# Reworking a Minibinder Against a ChrR-like Cupin Domain Protein

The target is a ChrR-like cupin domain-containing protein from bacteria.

Target sequence: MTPPLPDTARTHDSTPAAPQPPHLRSHYLDTNAMDWQPTQFEGITMKLLYADPATGMSTIMFKMEPGSVVPLHEHTSIEQTYMIEGSLEDAEGAANPGGFVWRPGGNMHVAKSPGGAVFISFFTKPNRFLGGEKFFTEASG

Starting minibinder sequence: MREELRRELERLLERIEAVIRDLEARASDSEADAEFLDRARSHYLAFRDAIDELPKFSEATVDGLERRMKEELRELRRERRRLR

Folding the sequences together gives this model.
């Protein structure tokens, strides 16, 4: 006497269109579902969206609390920033919501946000912090 | 707040500015000279802004700032000699 075989109900399958091969696939992120992670700088948190350790390239979403400051740092290559909320200031000027700023390698500044900010930055290489702080992709976490 | 250190950094900033002014008087219209001066002026503004935010920085960051400013001054003085 054998027990009855379990019922193999077919779940709802949606067969996707022919997907890209694994090395060509898109990677979709819902940043609203990601948690803000601490950085080494007080009042500054981040969401790591992309990193390539081989090149040092990264894309990071930042939140700066009002009055927070990124210490003096040197850009080693191009950094691009798109502003979502609030403003980001330095000695040269300010970027406001919907604003975009890019900085060449060799640019050095203190970045501050008196009113707080949320923005996305695209780094072709890691920045160099003068106090020896590790770049955000290298911070212990 | 370390007022003596802030004054030392401000004096260093003044020396940097003075050399930049000398370079402006000596530099040609070449793109290379213009790029060097633009970079030097940008660094000057960054140093000034950093000094204004000094109370918010760690001691390691302040030490790094001072070292970088001294390096800048040496580089500027070297360029001033080259343009003589």

Every structure and every binding effect described here is computed, not measured, and would need confirmation by experiment.

## Trial 1: R15->E/R68->Y/R84->Q

The starting design is the first current lead. Three of its arginines change at once. R15, in the binder's helix 1, and R84, in the loop at its far end, have no steady contact with the target. R68, in helix 3, rests against the target's M108 and L130.

Let's talk about R15->E/R68->Y/R84->Q. The set is predicted to hurt binding to the target, so the current lead stays as it is. The model does not settle on a trustworthy placement for the variant, so its new contacts can't be read. Only position 68 loses a known contact, but with three mutations together the cause stays open.

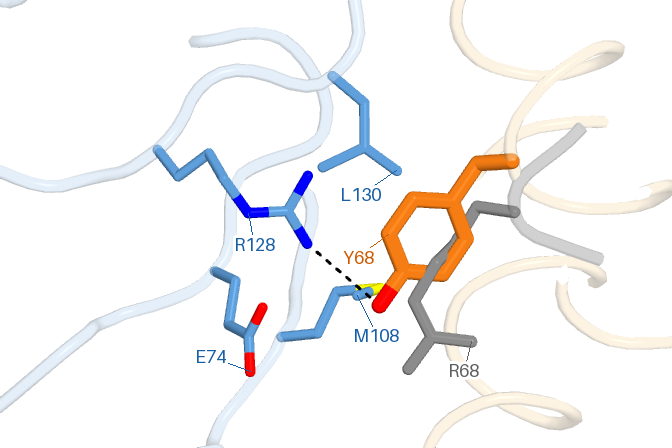
The binder's R68->Y mutation near the target's E74, M108, R128 and L130, with the old side chain in gray, the new one in orange and the target's residues in blue. Dashes in these pictures mark polar contacts in a single prediction; the discussion ignores those that don't recur across predictions.

## Trial 2: A46->R/R68->I

A46 sits in helix 2 of the binder, with its small side chain against the target's M108. R68, in helix 3, touches M108 as well, along with L130. Here the alanine becomes a long, charged arginine, and the arginine becomes a nonpolar isoleucine.

My guess is that A46->R/R68->I weakens binding, and the predicted loss is large. The current lead is kept. The variant's pose is too uncertain to show what either new side chain does. Arginine is much bigger than alanine, so crowding beside M108 is a plausible cause, though the change at 68 can't be cleared.

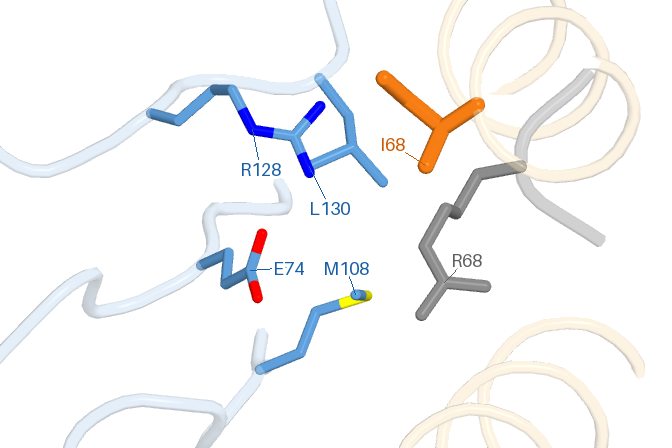
The binder's R68->I mutation, drawn with the target's E74, M108, R128 and L130.

## Trial 3: A46->L

This trial changes position 46 alone. The current lead's A46 lies against the target's M108, and leucine keeps the nonpolar character while adding bulk.

Per the model, A46->L probably impairs recognition of the target, and the current lead is unchanged. Again no reliable pose emerges, so the leucine's contacts are unknown. Because polarity barely changes, size is the likelier problem: the space beside M108 may have room for little more than alanine. That reading also suits the arginine of the previous trial.

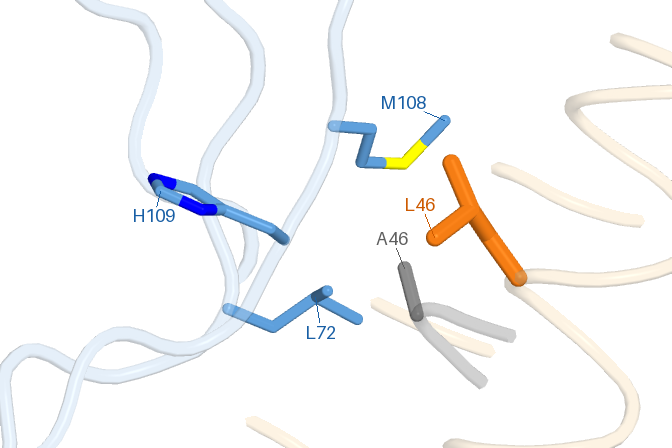
The binder's A46->L mutation beside the target's L72, M108 and H109.

## Trial 4: A46->Q/E53->N/F57->Y

A46 touches the target's M108. E53, further along helix 2, forms a salt bridge with the target's K112. F57, in the loop between helices 2 and 3, covers the target's V69, P71 and V110. The mutations bring in a longer polar side chain, a neutral one and a ring with a hydroxyl group.

Let's talk about A46->Q/E53->N/F57->Y. Together they are predicted to hurt binding to the target, and none is carried forward. The new contacts can't be judged, since the modelled pose is unreliable. One likely contributor is E53->N, because neutral asparagine can't form a salt bridge with K112, but the trial doesn't separate the three.

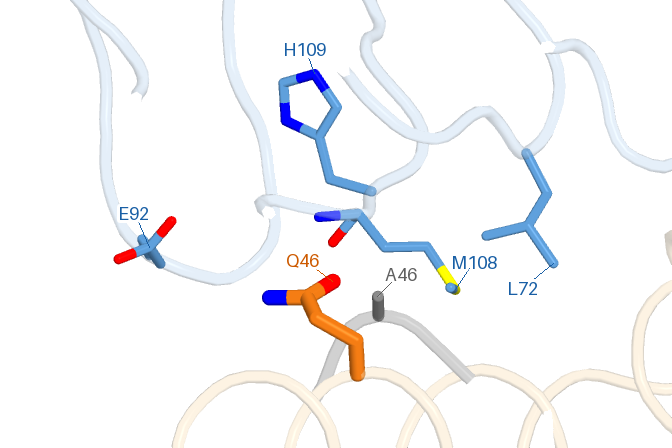
The binder's A46->Q mutation near the target's L72, E92, M108 and H109.

## Trial 5: A25->R/A34->L/T61->Q

A25 in helix 1 and A34 in helix 2 have no steady contact with the target. T61, in helix 3, hydrogen-bonds to the target's E133.

My guess is that A25->R/A34->L/T61->Q strengthens binding. The predicted gain is clear, and all three mutations enter the current lead. R25 and L34 still don't touch the target. Q61 keeps the hydrogen bond to E133 and also rests on P71 and E133, perhaps because glutamine is longer than threonine. Elsewhere, the binder's R68 gains a salt bridge with the target's E74 but comes near R128, which has the same charge, and F57 loses V110. Credit belongs to the set, not to Q61 alone.

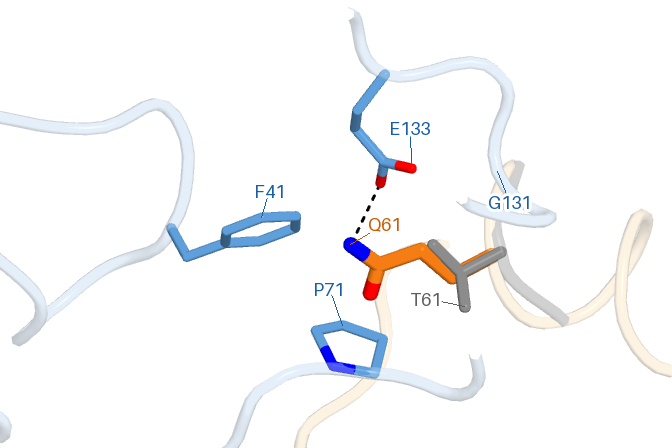
The binder's T61->Q mutation with the target's F41, P71, G131 and E133.

## Trial 6: L65->T/R68->Y

Both positions are in helix 3. L65 only grazes the target's L72 and L130. R68 now pairs with E74, rests on M108 and L130, and sits close to the like-charged R128.

Per the model, L65->T/R68->Y probably leaves recognition of the target intact. With no predicted gain, the current lead stands. T65 settles against L72, and Y68 keeps M108 and L130. Tyrosine carries no charge, so it gives up the attraction to E74 and the repulsion from R128 together, and the two losses may roughly cancel.

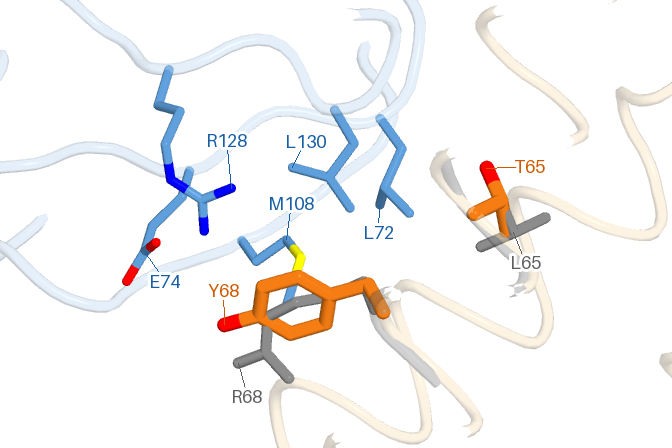
The binder's R68->Y and L65->T mutations, with the target's L72, E74, M108, R128 and L130.

## Trial 7: S42->R/A60->R

S42, in helix 2, has slight contact with the target's N107. A60, near the start of helix 3, lightly touches L130 and G131. Both become arginine.

Let's talk about S42->R/A60->R. The pair is predicted not to change binding to the target, and neither mutation is kept. R42 comes only lightly into contact with the target's E92, and R60 with G131. F57 regains V110 while A50 loses L72. Arginine's positive charge could suit E92, but here no salt bridge forms, which may be why there is no visible benefit.

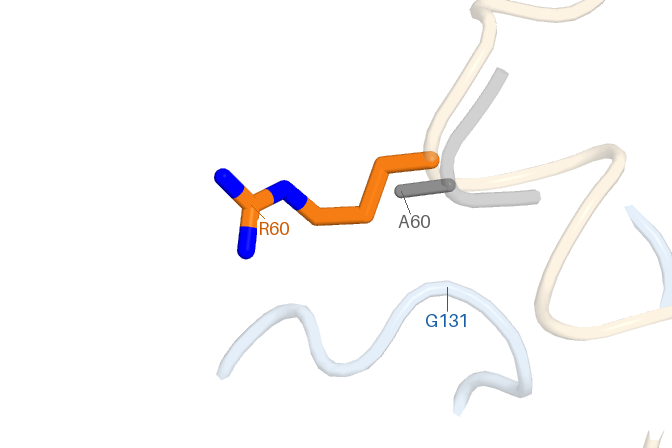
The binder's A60->R mutation beside the target's G131.

## Trial 8: L23->I/A60->R/R68->Y

L23, in helix 1, doesn't steadily touch the target. A60 has its light contact with L130 and G131, and R68 has its salt bridge with E74, its contacts with M108 and L130, and its uneasy closeness to R128.

My guess is that L23->I/A60->R/R68->Y weakens binding, with a large predicted drop. The current lead stays. No dependable pose is available to explain it. R60 and Y68 each appeared in an earlier trial, with a different partner, at no apparent cost. That points toward L23->I or the combination, but doesn't decide between them.

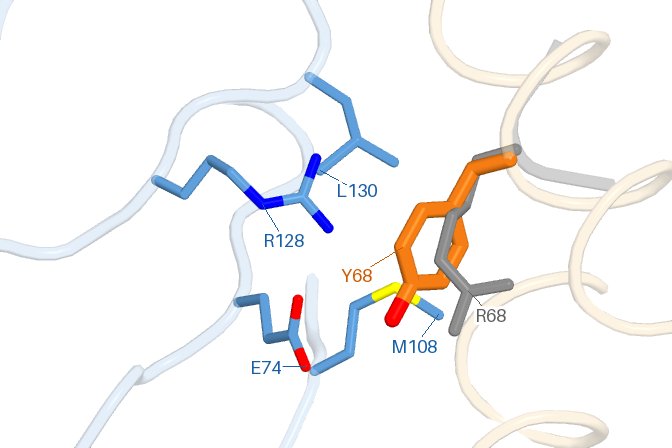
The binder's R68->Y mutation near the target's E74, M108, R128 and L130.

## Trial 9: R26->L/H43->L

R26, in helix 1, has no steady target contact. H43, in helix 2, hydrogen-bonds to the backbone of the target's G106 and rests on M108. Both become leucine.

Per the model, R26->L/H43->L probably enhances recognition of the target, and both mutations join the current lead. L43 gives up the hydrogen bond but stays on M108, where a nonpolar side chain plausibly suits methionine. Other contacts shift too. D49 gains a hydrogen bond to the backbone of A91 and touches V110, and E53 reaches V69. In exchange, F47 leaves M108, A50 leaves L72, and R68 loses its salt bridge with E74. The two leucines aren't tested apart.

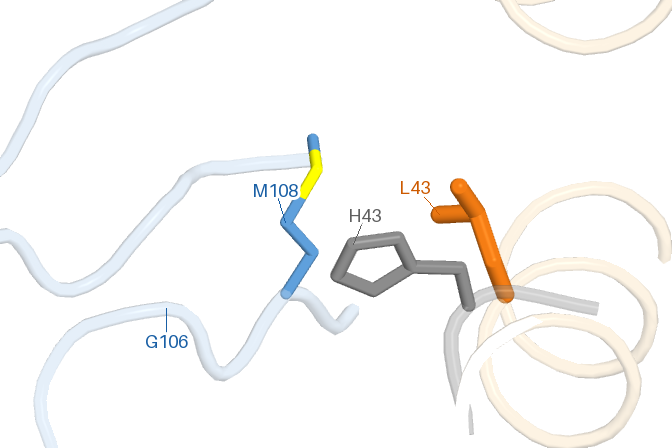
The binder's H43->L mutation with the target's G106 and M108.

## Trial 10: Q61->N/G64->L

Q61 hydrogen-bonds to the target's E133 and lies against P71, G131 and E133. One turn further along helix 3, G64 just reaches L130. The mutations shorten the first side chain and greatly enlarge the second.

Let's talk about Q61->N/G64->L. It is predicted to hurt binding to the target badly, and the current lead is retained. The model gives no firm placement for either new residue. Leucine in place of glycine could well crowd the surface near L130, but the shorter asparagine arrives with it, so the blame can't be divided.

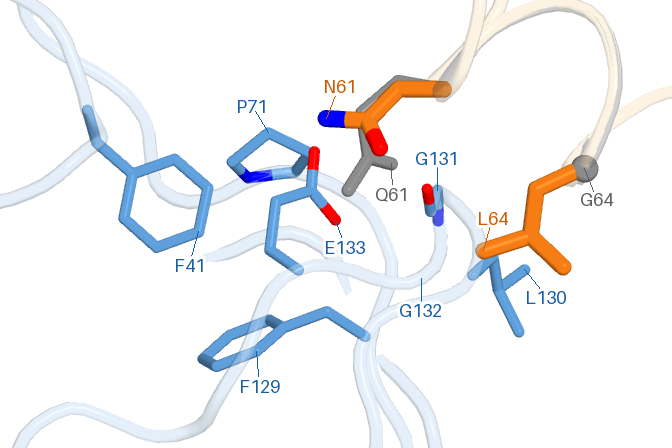
The binder's Q61->N and G64->L mutations, laid onto the earlier design's pose, with the target's F41, P71, F129, L130, G131, G132 and E133.

## Trial 11: S42->R

Arginine returns to position 42, this time alone and in a binder that has L43 beside it. In this current lead, S42 has no steady contact with the target.

My guess is that S42->R strengthens binding, by a clear predicted margin, so R42 is carried forward. It now lies against the target's E92 and forms a salt bridge with it. Opposite charges are the natural explanation, and here, unlike in the earlier pairing with R60, the salt bridge does form.

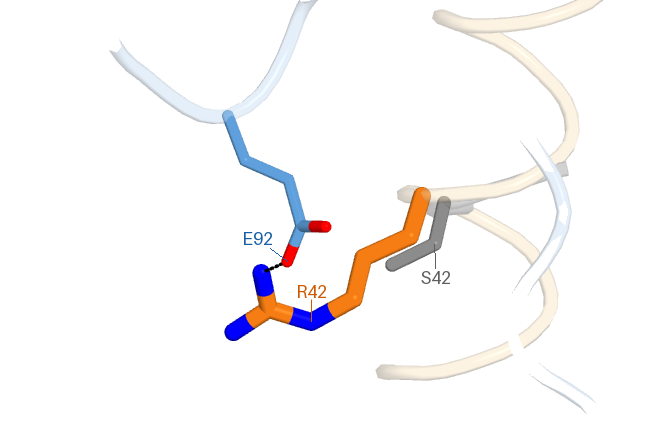
The binder's S42->R mutation facing the target's E92.

## Trial 12: L65->T

This mutation also returns on its own. L65 has only faint contact with the target's L72 and L130.

Per the model, L65->T probably enhances recognition of the target, and T65 enters the current lead. It rests on L72 and no longer touches L130. Threonine is smaller than leucine and may simply fit better here, though such a modest change in contacts doesn't fully explain the gain.

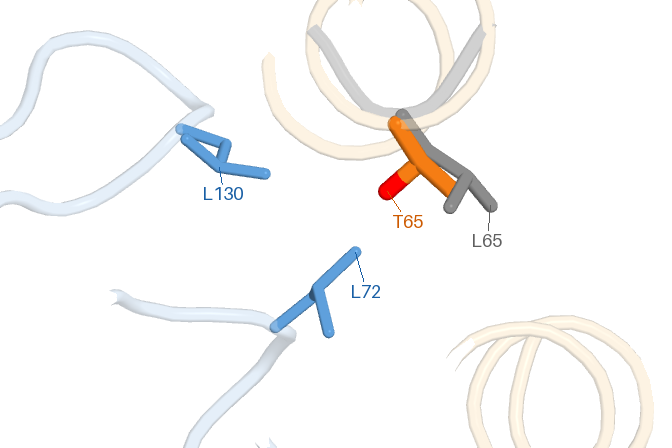
The binder's L65->T mutation near the target's L72 and L130.

## Trial 13: L43->F/E53->A/R68->M

L43 rests on the target's M108. E53 lies against V69 and K112. R68 covers M108 and L130 while staying close to the like-charged R128.

Let's talk about L43->F/E53->A/R68->M. The three are predicted to hurt binding to the target, and the current lead holds. F43 stays on M108, and M68 keeps M108 and L130 without the charge clash. F47 regains M108 and A50 regains L72. A53, however, only skims V69 and no longer reaches K112. Losing a negative charge near that lysine is a reasonable suspect, but not an isolated one.

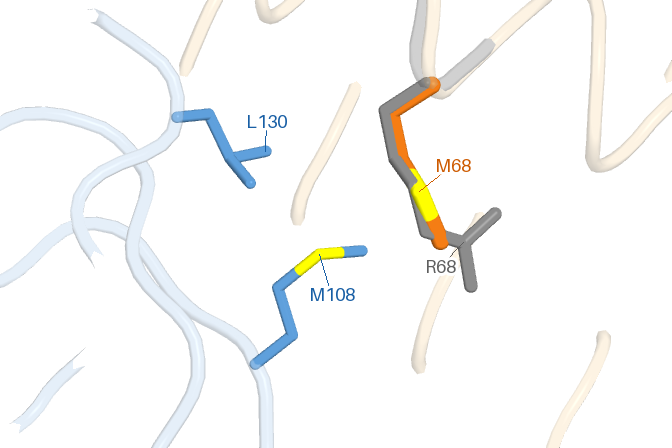
The binder's R68->M mutation with the target's M108 and L130.

## Trial 14: F57->E/A60->I

In the current lead, F57 in the loop lies on the target's P71, and A60 in helix 3 sits against G131. One mutation replaces an aromatic ring with a charged side chain, and the other enlarges a small residue.

My guess is that F57->E/A60->I weakens binding, with a large predicted loss. Neither is kept. The pose is too uncertain to show the new contacts. A charged glutamate is a poor substitute for a nonpolar ring against proline, which may explain part of the result, but isoleucine's extra bulk could matter too.

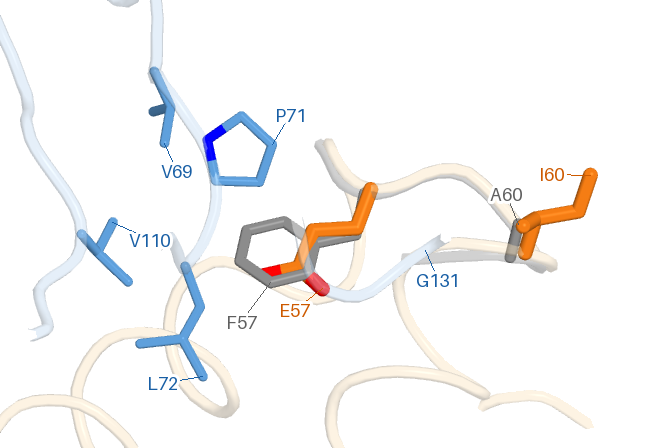
The binder's F57->E and A60->I mutations, with the target's V69, P71, L72, V110 and G131.

## Trial 15: F47->W/K56->R/Q61->E

F47, in helix 2, covers the target's L72. K56, at the end of that helix, hydrogen-bonds to the backbone of G67 and rests on V69. Q61 touches P71 and E133 and hydrogen-bonds to E133.

Per the model, F47->W/K56->R/Q61->E probably impairs recognition of the target, and severely. The current lead remains. None of the new side chains can be placed with confidence. Q61->E sets a negative charge near the target's own E133, so repulsion is a likely contributor, though the other two mutations may share the blame.

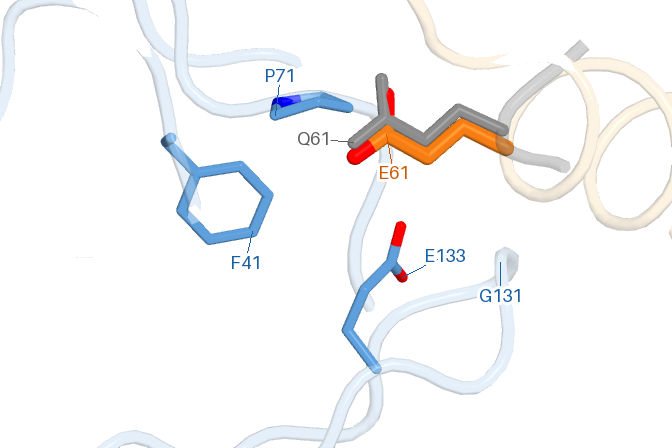
The binder's Q61->E mutation beside the target's F41, P71, G131 and E133.

## Trial 16: L45->H/K56->L/S58->Y

L45, in helix 2, has marginal contact with the target's A91. K56 holds the backbone of G67 and lies on V69. S58, in the loop, lightly meets E133.

Let's talk about L45->H/K56->L/S58->Y. The set is predicted to hurt binding to the target badly, and nothing is carried forward. The new contacts are unreadable. Leucine's side chain can't hydrogen-bond, so K56->L should cost the link to G67, but the trial can't show how much of the loss that accounts for.

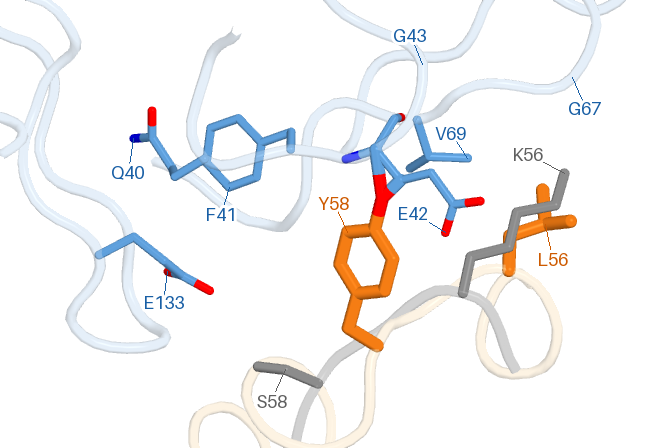
The binder's K56->L and S58->Y mutations near the target's Q40, F41, E42, G43, G67, V69 and E133.

## Trial 17: K56->T

Now position 56 changes alone. K56 still hydrogen-bonds to the backbone of the target's G67 and rests on V69. Threonine can also hydrogen-bond, but it is much shorter.

My guess is that K56->T weakens binding, and the current lead keeps its lysine. T56 has only slight contact with V69, and the hydrogen bond to G67 is gone. A50 gains L72, which evidently doesn't make up for it in the prediction. Threonine is probably too short to do lysine's work.

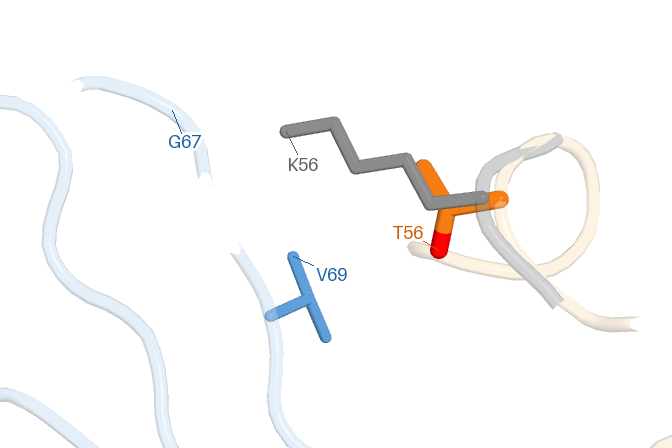
The binder's K56->T mutation with the target's G67 and V69.

## Trial 18: A60->S

A60 sits against the target's G131. Serine is nearly as small but adds a hydroxyl group.

Per the model, A60->S probably leaves recognition of the target intact, so the current lead is not replaced. S60 stays against G131 and adds a hydrogen bond to its backbone. The extra bond brings no predicted gain, and the contacts don't say why.

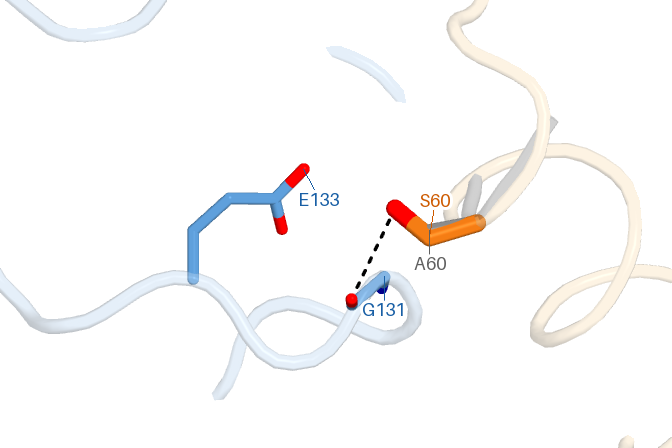
The binder's A60->S mutation beside the target's G131 and E133.

## The final design

The best design overall is the lead set by L65->T. It combines A25->R/R26->L/A34->L/S42->R/H43->L/T61->Q/L65->T, and is predicted to bind far better than the starting design.

Final binder sequence: MREELRRELERLLERIEAVIRDLERLASDSEADLEFLDRARRLYLAFRDAIDELPKFSEAQVDGTERRMKEELRELRRERRRLR

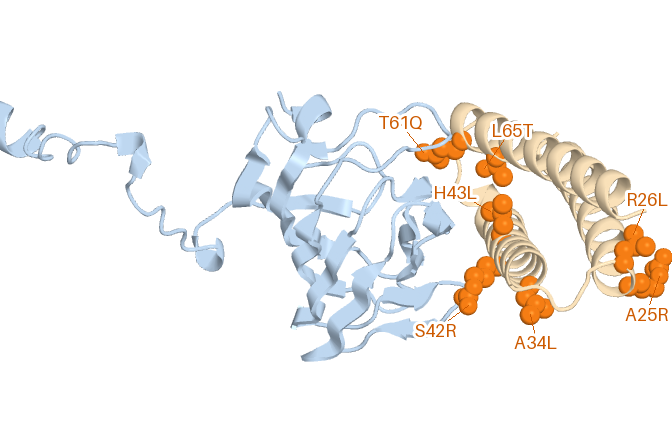
The whole final complex, with the target in pale blue, the binder in pale orange and the side chains that differ from the start as orange spheres.

## What this target wants from a binder

The predictions favor a helix 2 that matches charge with charge and keeps its nonpolar side chains on nonpolar ground. Position 42 has the clearest lesson: arginine helps when it pairs with the target's E92. D49 and E53 put negative charge near K112, and the sets that neutralize E53 do worse, though never with that change alone. At 43, leucine suits M108, while position 46 should stay small, since leucine alone is enough to hurt.

Where helix 2 ends, lysine at 56 is worth keeping for its reach to G67 and V69. F57 and F47 offer nonpolar surface to P71 and L72, and the sets that alter them all lose, without proving either residue's share.

In helix 3, the predictions favor glutamine at 61, long and neutral beside E133, and threonine at 65 against L72. Position 60 tolerates serine, but larger residues there never help. R68 remains a compromise, resting on M108 and L130 yet close to the like-charged R128, and no replacement tried in its place improves the prediction.

The things to avoid are bulk beside M108 at position 46, a short side chain at 56, and, more tentatively, negative charge facing E133.